# Minibinder substitutions against a Helicobacter glutamine amidotransferase domain

A helical phenylalanine, with aromatic, aliphatic and acidic binder side chains gathered around it, was the landmark of this site. It belongs to a glutamine amidotransferase domain-containing protein from an unclassified Helicobacter, the target of a 63-residue minibinder with two helices. All structures and binding effects described here were predicted by computation, and none should be taken as an experimental result.

Target sequence, possibly one domain of the full protein: MKKTLLIDNFDSFTFNIKRYLEELGSKVDVINPGTKLKKLNLESYSHFILGPGPSSPKNAKLHLEFIKLYLDSKVLSSKPLLGICLGHQCLAYALGGKVESLDAPVHGKTSTLRLSLKAKKVALFKGLKQKKIGRYHSLYVSYLPKSLSALAYADGILMAFCHESLPMYGLQFHPESILSLEGRRLLSNFLAM

Starting binder: DEELSEDEQDELILRLFREDIAYYEDKIRNEKNVDEYELKYLKELRDGYRSEFASYEARRAAQ

Predicted structure:
Amino acid sequence: MKKTLLIDNFDSFTFNIKRYLEELGSKVDVINPGTKLKKLNLESYSHFILGPGPSSPKNAKLHLEFIKLYLDSKVLSSKPLLGICLGHQCLAYALGGKVESLDAPVHGKTSTLRLSLKAKKVALFKGLKQKKIGRYHSLYVSYLPKSLSALAYADGILMAFCHESLPMYGLQFHPESILSLEGRRLLSNFLAM
Amino acid sequence: DEELSEDEQDELILRLFREDIAYYEDKIRNEKNVDEYELKYLKELRDGYRSEFASYEARRAAQ
Repeated sequence: MKKTLLIDNFDSFTFNIKRYLEELGSKVDVINPGTKLKKLNLESYSHFILGPGPSSPKNAKLHLEFIKLYLDSKVLSSKPLLGICLGHQCLAYALGGKVESLDAPVHGKTSTLRLSLKAKKVALFKGLKQKKIGRYHSLYVSYLPKSLSALAYADGILMAFCHESLPMYGLQFHPESILSLEGRRLLSNFLAM
Repeated sequence: DEELSEDEQDELILRLFREDIAYYEDKIRNEKNVDEYELKYLKELRDGYRSEFASYEARRAAQ
């Protein structure tokens, strides 16, 4: 039984992510800032998602707290983790990357993914036919640390990465957006991990 | 045809907007087991998608 912990940071898109995951056959628990992670049985979950949200990575305290616990536990870090938008930025930031402002924020902008050769070999992108994605962000990852590998770009901006050895992935775009035509396929591939 | 043309992608997007707006309208209207926290966000999603759909239609019409 797939059971996903979805970590919200005050973003309504979190509930569209929940909807898609449930339609794909996962049970989903949503937690928000203010939740005490020590009161949860984190090992009972099969998958983890750091959701989107306003603010910056350094201020997303629940996201950063979870990332520390994940990295410090061999049990948790053996399980798939996906960061979406803010979550993508928090993962890069926590691992030593840099997050900077775009020249102009985007809201509902469509872009076309350019996949790396490595991306064509990772399960997350298996069977991807349509590369149109929806973007809703004002920040982007400007520098990736060595522990993370770029998987995709759009308009010169990093759109996806994976960890060198952990089942950890980031997506700057919103797979739960209508504008991300194959977003359900990406989430299905993630759940199949 | 495995890859959609640009026009086919636009038509799919317009259809999905209509479907998702209808989904959230129905869920807001009929869901009794949604707490006030989730209900607030469902209304924000509905309103956001309505606005985004109108913007998308306007951009397409201007092409």

The phenylalanine was target F15, which met the binder's second helix. The binder's first helix lay against target I178, L179 and L181 and reached across to N16 and R19. Each step was made on the best design so far, called the parent sequence, and compared with it.

## Y37->F and L45->R

Together, Y37->F and L45->R in the second helix were predicted to be harmful. Binder Y37 had hydrogen bonded to target D8 and leaned against F15 and N32, whereas the phenylalanine kept no lasting contact. Binder L45 had sat among target S12, F13 and F15. Arginine still touched S12 and F13 and hydrogen bonded to the S12 backbone, but it left F15.

Binder E38 also lost its salt bridge to target K18, and binder Y49 lost contact with F13. A looser hold around F15 may explain the result, though neither substitution could be blamed alone. Both were discarded.

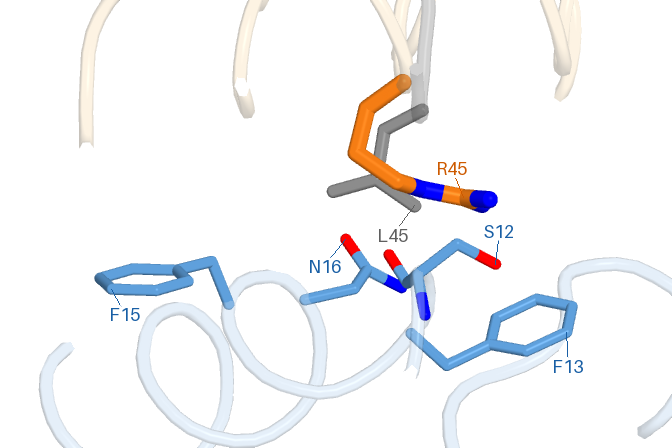
Binder L45->R beside target S12, F13, F15 and N16, with the old side chain in gray, the new one in orange and target residues in blue. Only one of the repeated predictions is pictured each time, with dashes for its possible hydrogen bonds; the discussion ignores those that don't recur across predictions.

## Y23->N

Replacing Y23 with asparagine was computed to be strongly unfavorable. The tyrosine, in the first helix, had rested against target R19, and without it the binder could not be placed reliably on the target. An aromatic ring offers a broad face to an arginine side chain, which a short, polar asparagine probably could not supply. The parent sequence kept Y23.

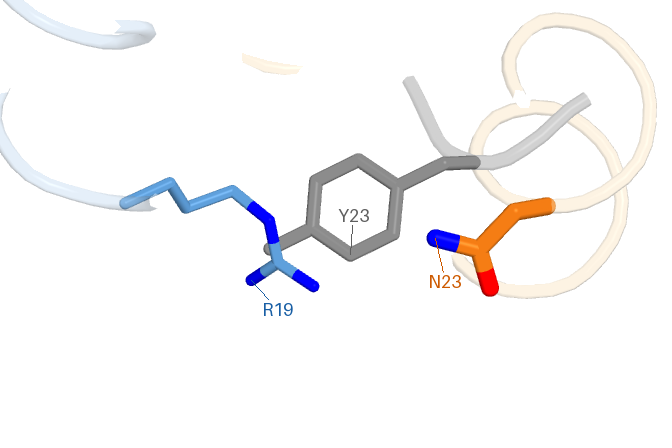
Binder Y23->N near target R19.

## Y37->W

Y37->W was predicted to be harmless, with no clear gain. Tryptophan preserved the contacts with target F15 and N32 but dropped the hydrogen bond to D8. That bond therefore seemed dispensable, at least when a large ring stayed against F15. Tyrosine was retained.

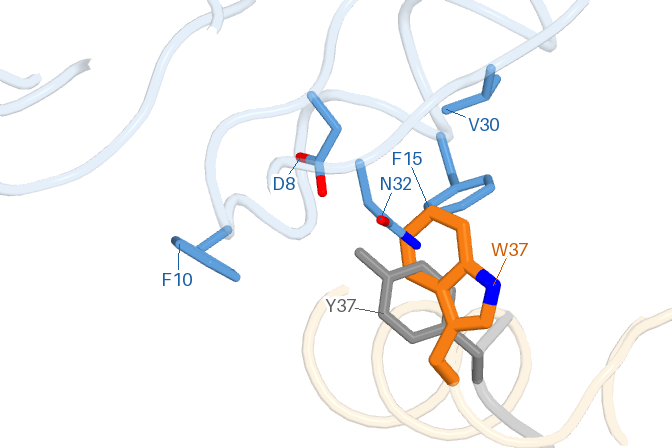
Binder Y37->W with target D8, F10, F15, V30 and N32.

## I13->L and L45->T

The pairing of I13->L with L45->T was predicted to be very harmful. Binder I13 had fitted against target L179 and L181 from the first helix, while L45 had covered S12, F13 and F15 from the second. The variant had no dependable binding geometry from which to read new contacts.

Leucine branches differently from isoleucine, and threonine is smaller and more polar than leucine, so both hydrophobic patches may have been disturbed. Their separate effects were unresolved, and neither substitution was kept.

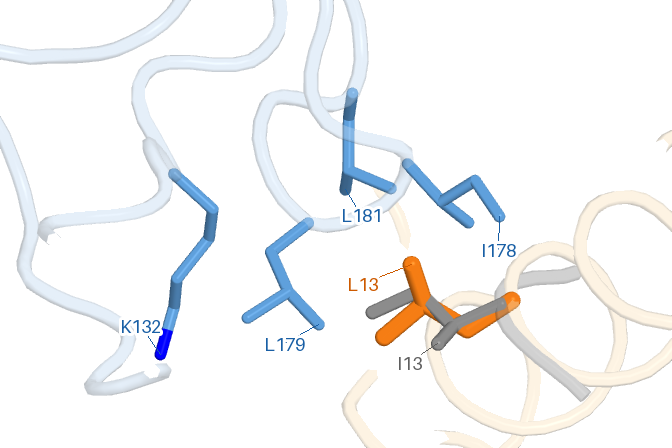
Binder I13->L near target K132, I178, L179 and L181.

## L45->I

On its own, L45->I was computed to be about neutral. Isoleucine stayed against target S12 and F15 but no longer reached F13. Binder E44 gained contact with S12, while binder Y37 lost N32 and binder Y41 lost F10. The position apparently accepted another aliphatic side chain of the same size, with some rearrangement around it. Leucine remained in the parent sequence.

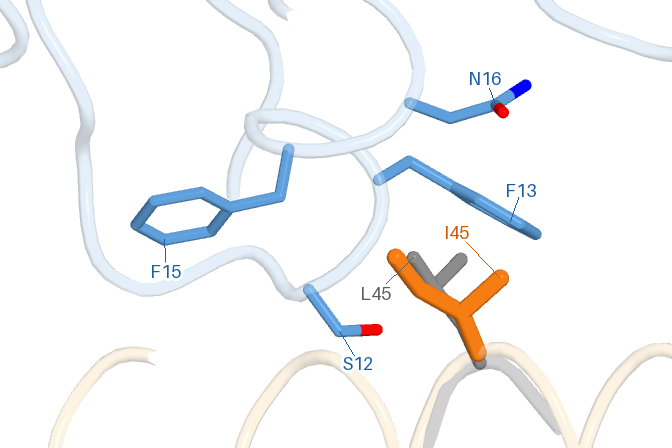
Binder L45->I with target S12, F13, F15 and N16.

## E52->M

Methionine in place of E52 was computed to be unfavorable. The glutamate, in the second helix, had both lain against target Y136 and hydrogen bonded to it. Methionine kept only the packing. A carboxylate is a good acceptor for a tyrosine hydroxyl and a thioether a poor one, so the missing bond was the likely cost. The substitution was dropped.

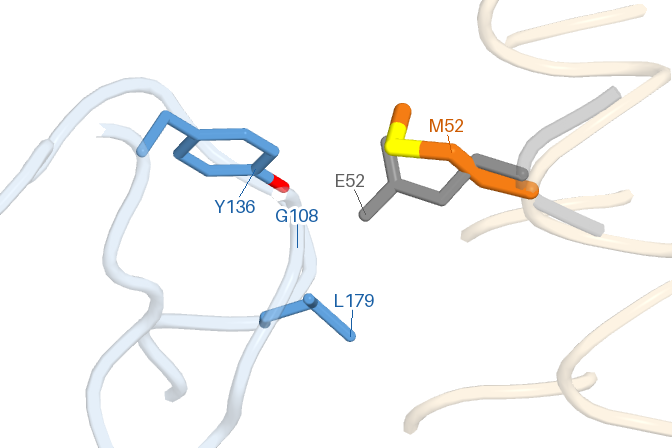
Binder E52->M with target G108, Y136 and L179.

## I13->G

I13->G was predicted to be severely harmful. It removed the side chain that had met target L179 and L181, and no trustworthy placement of the binder emerged. Glycine would leave those leucines less covered and also tends to destabilize a helix, so either effect could have contributed. Isoleucine stayed.

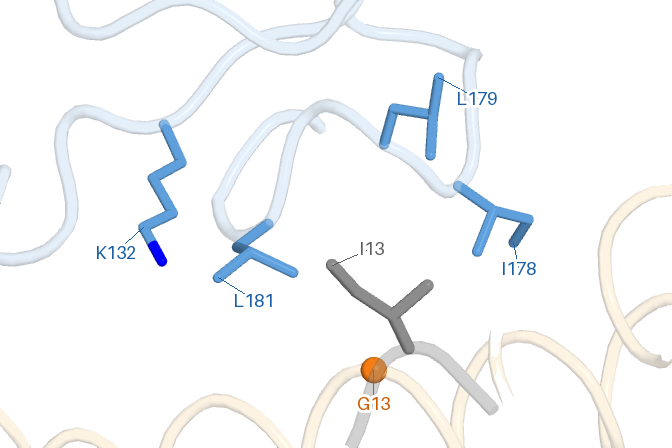
Binder I13->G near target K132, I178, L179 and L181.

## Y41->M

The substitution Y41->M was computed to be favorable. In the second helix, the tyrosine had touched target F10, S12 and F15. Methionine kept S12 and F15 but gave up F10, and binder Y37 lost its contact with target N32.

These losses did not explain the improvement. One possibility is that a flexible, nonpolar chain settled beside F15 more easily than a rigid ring. The variant became the parent sequence, carrying M41 forward.

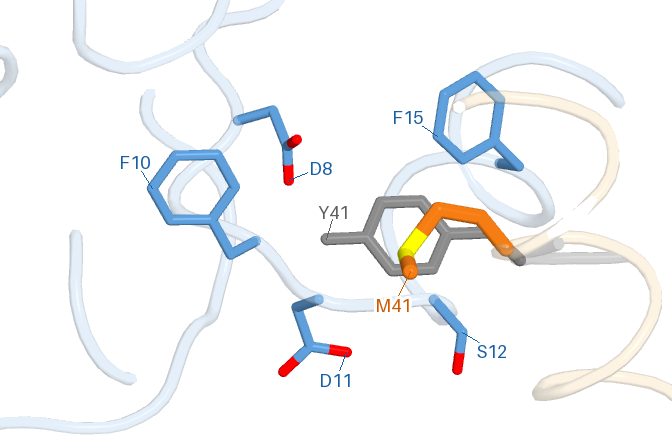
Binder Y41->M with target D8, F10, D11, S12 and F15.

## I13->Y

Tyrosine at position 13, the substitution I13->Y, was predicted to be harmful. The ring kept isoleucine's contacts with target L179 and L181 and added I178. Nearer the binder's N-terminus, however, L4 no longer lay against target Q130, E6 lost its salt bridge to K132, and Q9 lost a hydrogen bond it had made to Q130 in the parent sequence.

The larger side chain may have pushed that end of the binder away. Taken with the glycine result, this suggested a need for a nonpolar side chain of moderate size, and I13 was retained.

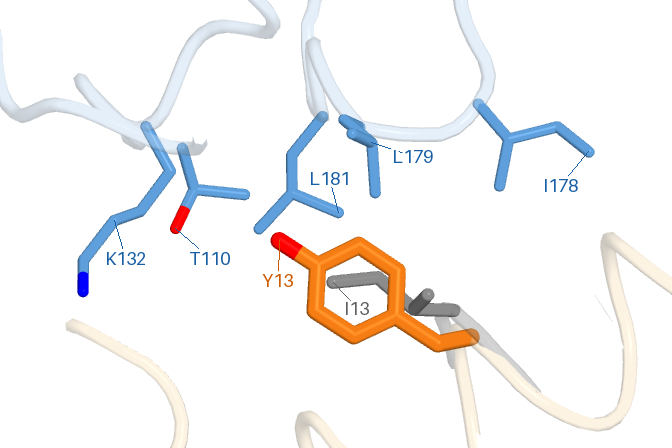
Binder I13->Y with target T110, K132, I178, L179 and L181.

## E52->H

E52->H was computed to be unfavorable. Histidine touched target G108 and L179 as well as Y136, but it did not reproduce glutamate's hydrogen bond to Y136. As with methionine, packing appeared not to make up for that polar interaction. The parent sequence kept its glutamate.

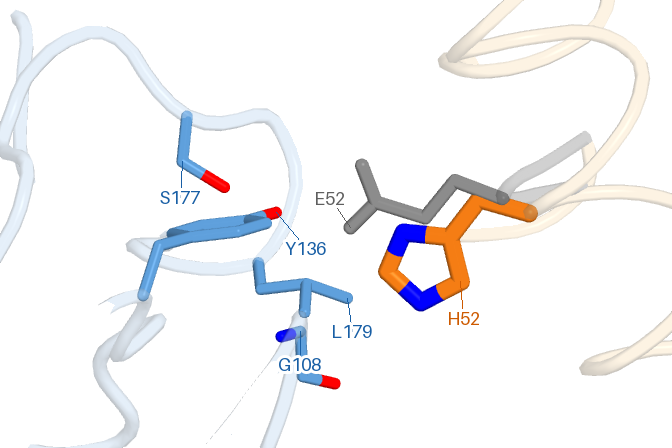
Binder E52->H with target G108, Y136, S177 and L179.

## R59->S

Shortening R59 to serine was predicted to be harmless. The arginine, near the end of the second helix, had only grazed target G108, and serine made no persistent contact. So marginal an interaction presumably left little to lose. With nothing gained, the substitution was not adopted.

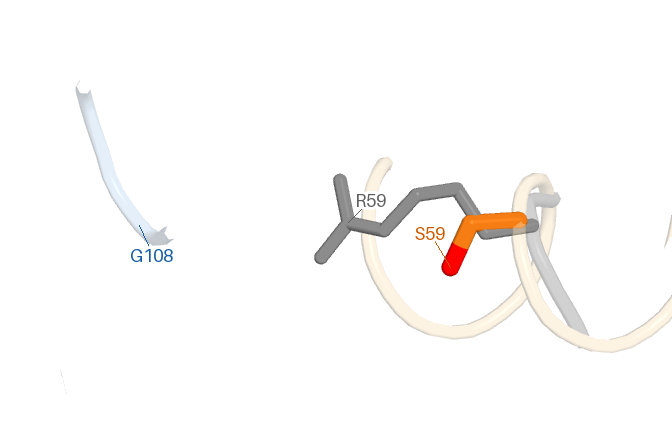
Binder R59->S near target G108.

## Y23->W

Y23->W was computed to make little difference. Tryptophan lay against target R19 much as tyrosine had. Set beside the asparagine result, this suggested that a broad aromatic face mattered more than the tyrosine hydroxyl. The parent sequence was unchanged.

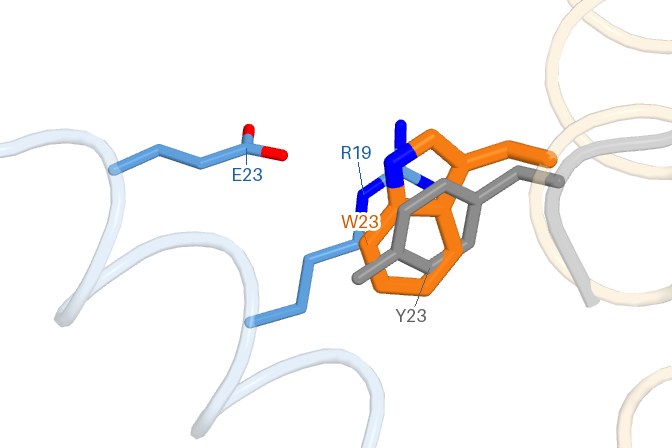
Binder Y23->W with target R19 and E23.

## E3->I

In the binder's N-terminal loop, E3->I was predicted to be harmless but no better. Glutamate had brushed target K129, Q130 and K131, and isoleucine made similarly faint contact with K129 and Q130. Despite the nearby lysines, the negative charge seemed to contribute little. The substitution was not carried forward.

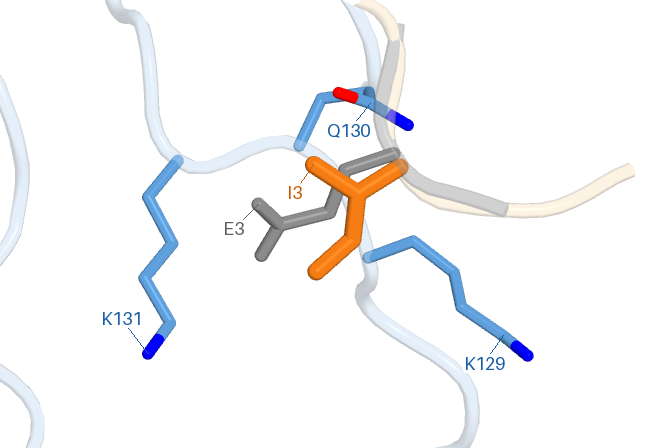
Binder E3->I with target K129, Q130 and K131.

## E3->V and Y49->F

The combination of E3->V and Y49->F was predicted to be helpful. Valine in the loop made only glancing contact with target Q130. In the second helix, Y49 had touched target F13 and I178 and hydrogen bonded to N16. Phenylalanine kept I178, lost F13 and rested against N16 without the hydrogen bond. Binder Y24 also gained contact with target R19.

Removing the hydroxyl may have let the ring and its neighbors settle more closely. The neutral result for E3->I made position 49 the likelier source of the gain, but neither substitution was tested alone. Both entered the parent sequence.

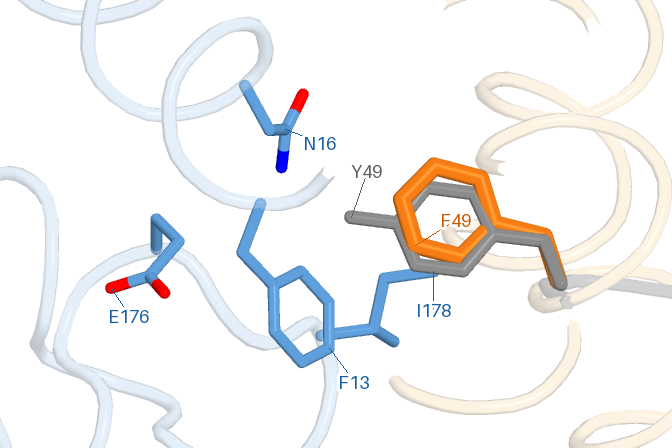
Binder Y49->F with target F13, N16, E176 and I178.

## E2->K

Reversing the charge with E2->K was computed to be roughly neutral. Both residues hydrogen bonded to target Q130 through the backbone, which probably explains why the side chain of this loop position mattered so little. Glutamate was kept.

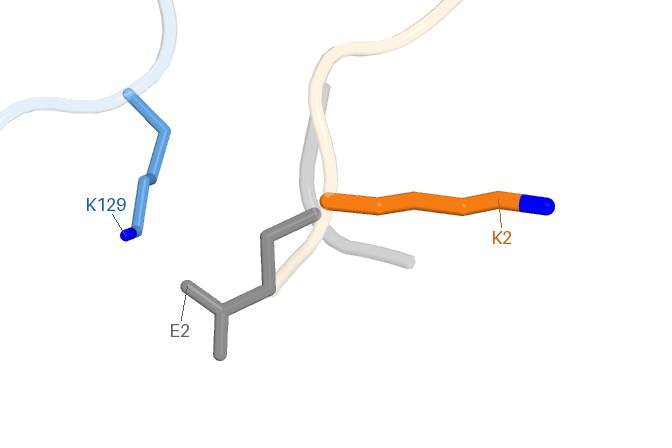
Binder E2->K near target K129.

## The resulting design

The best design overall carried E3->V, Y41->M and Y49->F. It was computed to be far more favorable than the starting binder, and its interface was predicted with confidence.

Final binder: DEVLSEDEQDELILRLFREDIAYYEDKIRNEKNVDEYELKMLKELRDGFRSEFASYEARRAAQ

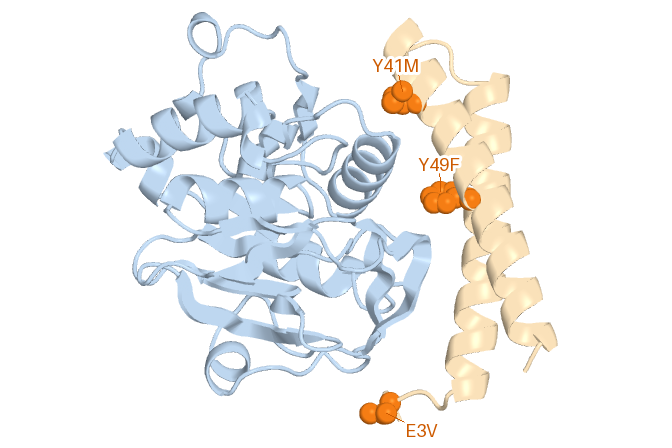
The whole final complex, with the target in pale blue, the binder in pale orange and side chains that differ from the start as orange spheres.

## What the predictions favored at this site

The predictions favored nonpolar cover for both hydrophobic patches. Around target F13 and F15, this meant leucine or isoleucine at binder position 45, methionine over tyrosine at 41, and tyrosine or tryptophan at 37. Along target I178, L179 and L181, it meant isoleucine at 13, supported by the untested L12, L16 and F17. Phenylalanine at 49, against target N16 and I178, was favored in combination with V3.

Target R19 called for an aromatic ring at binder position 23, and target Y136 for a hydrogen bond partner such as glutamate at 52. The final model also retained salt bridges from binder E6, D20 and E38 to target K132, R19 and K18, respectively, although those binder positions were never varied. Peripheral positions 2, 3 and 59 tolerated the substitutions tried.

The predictions argued against glycine or a bulky ring at 13, a small polar residue at 23, and replacements at 52 that lost the bond to Y136. Arginine and threonine at 45 also warranted caution, though each was tried only alongside another substitution. Extra contacts alone were a poor guide, since Y13 and H52 each touched more of the target yet were computed to be unfavorable.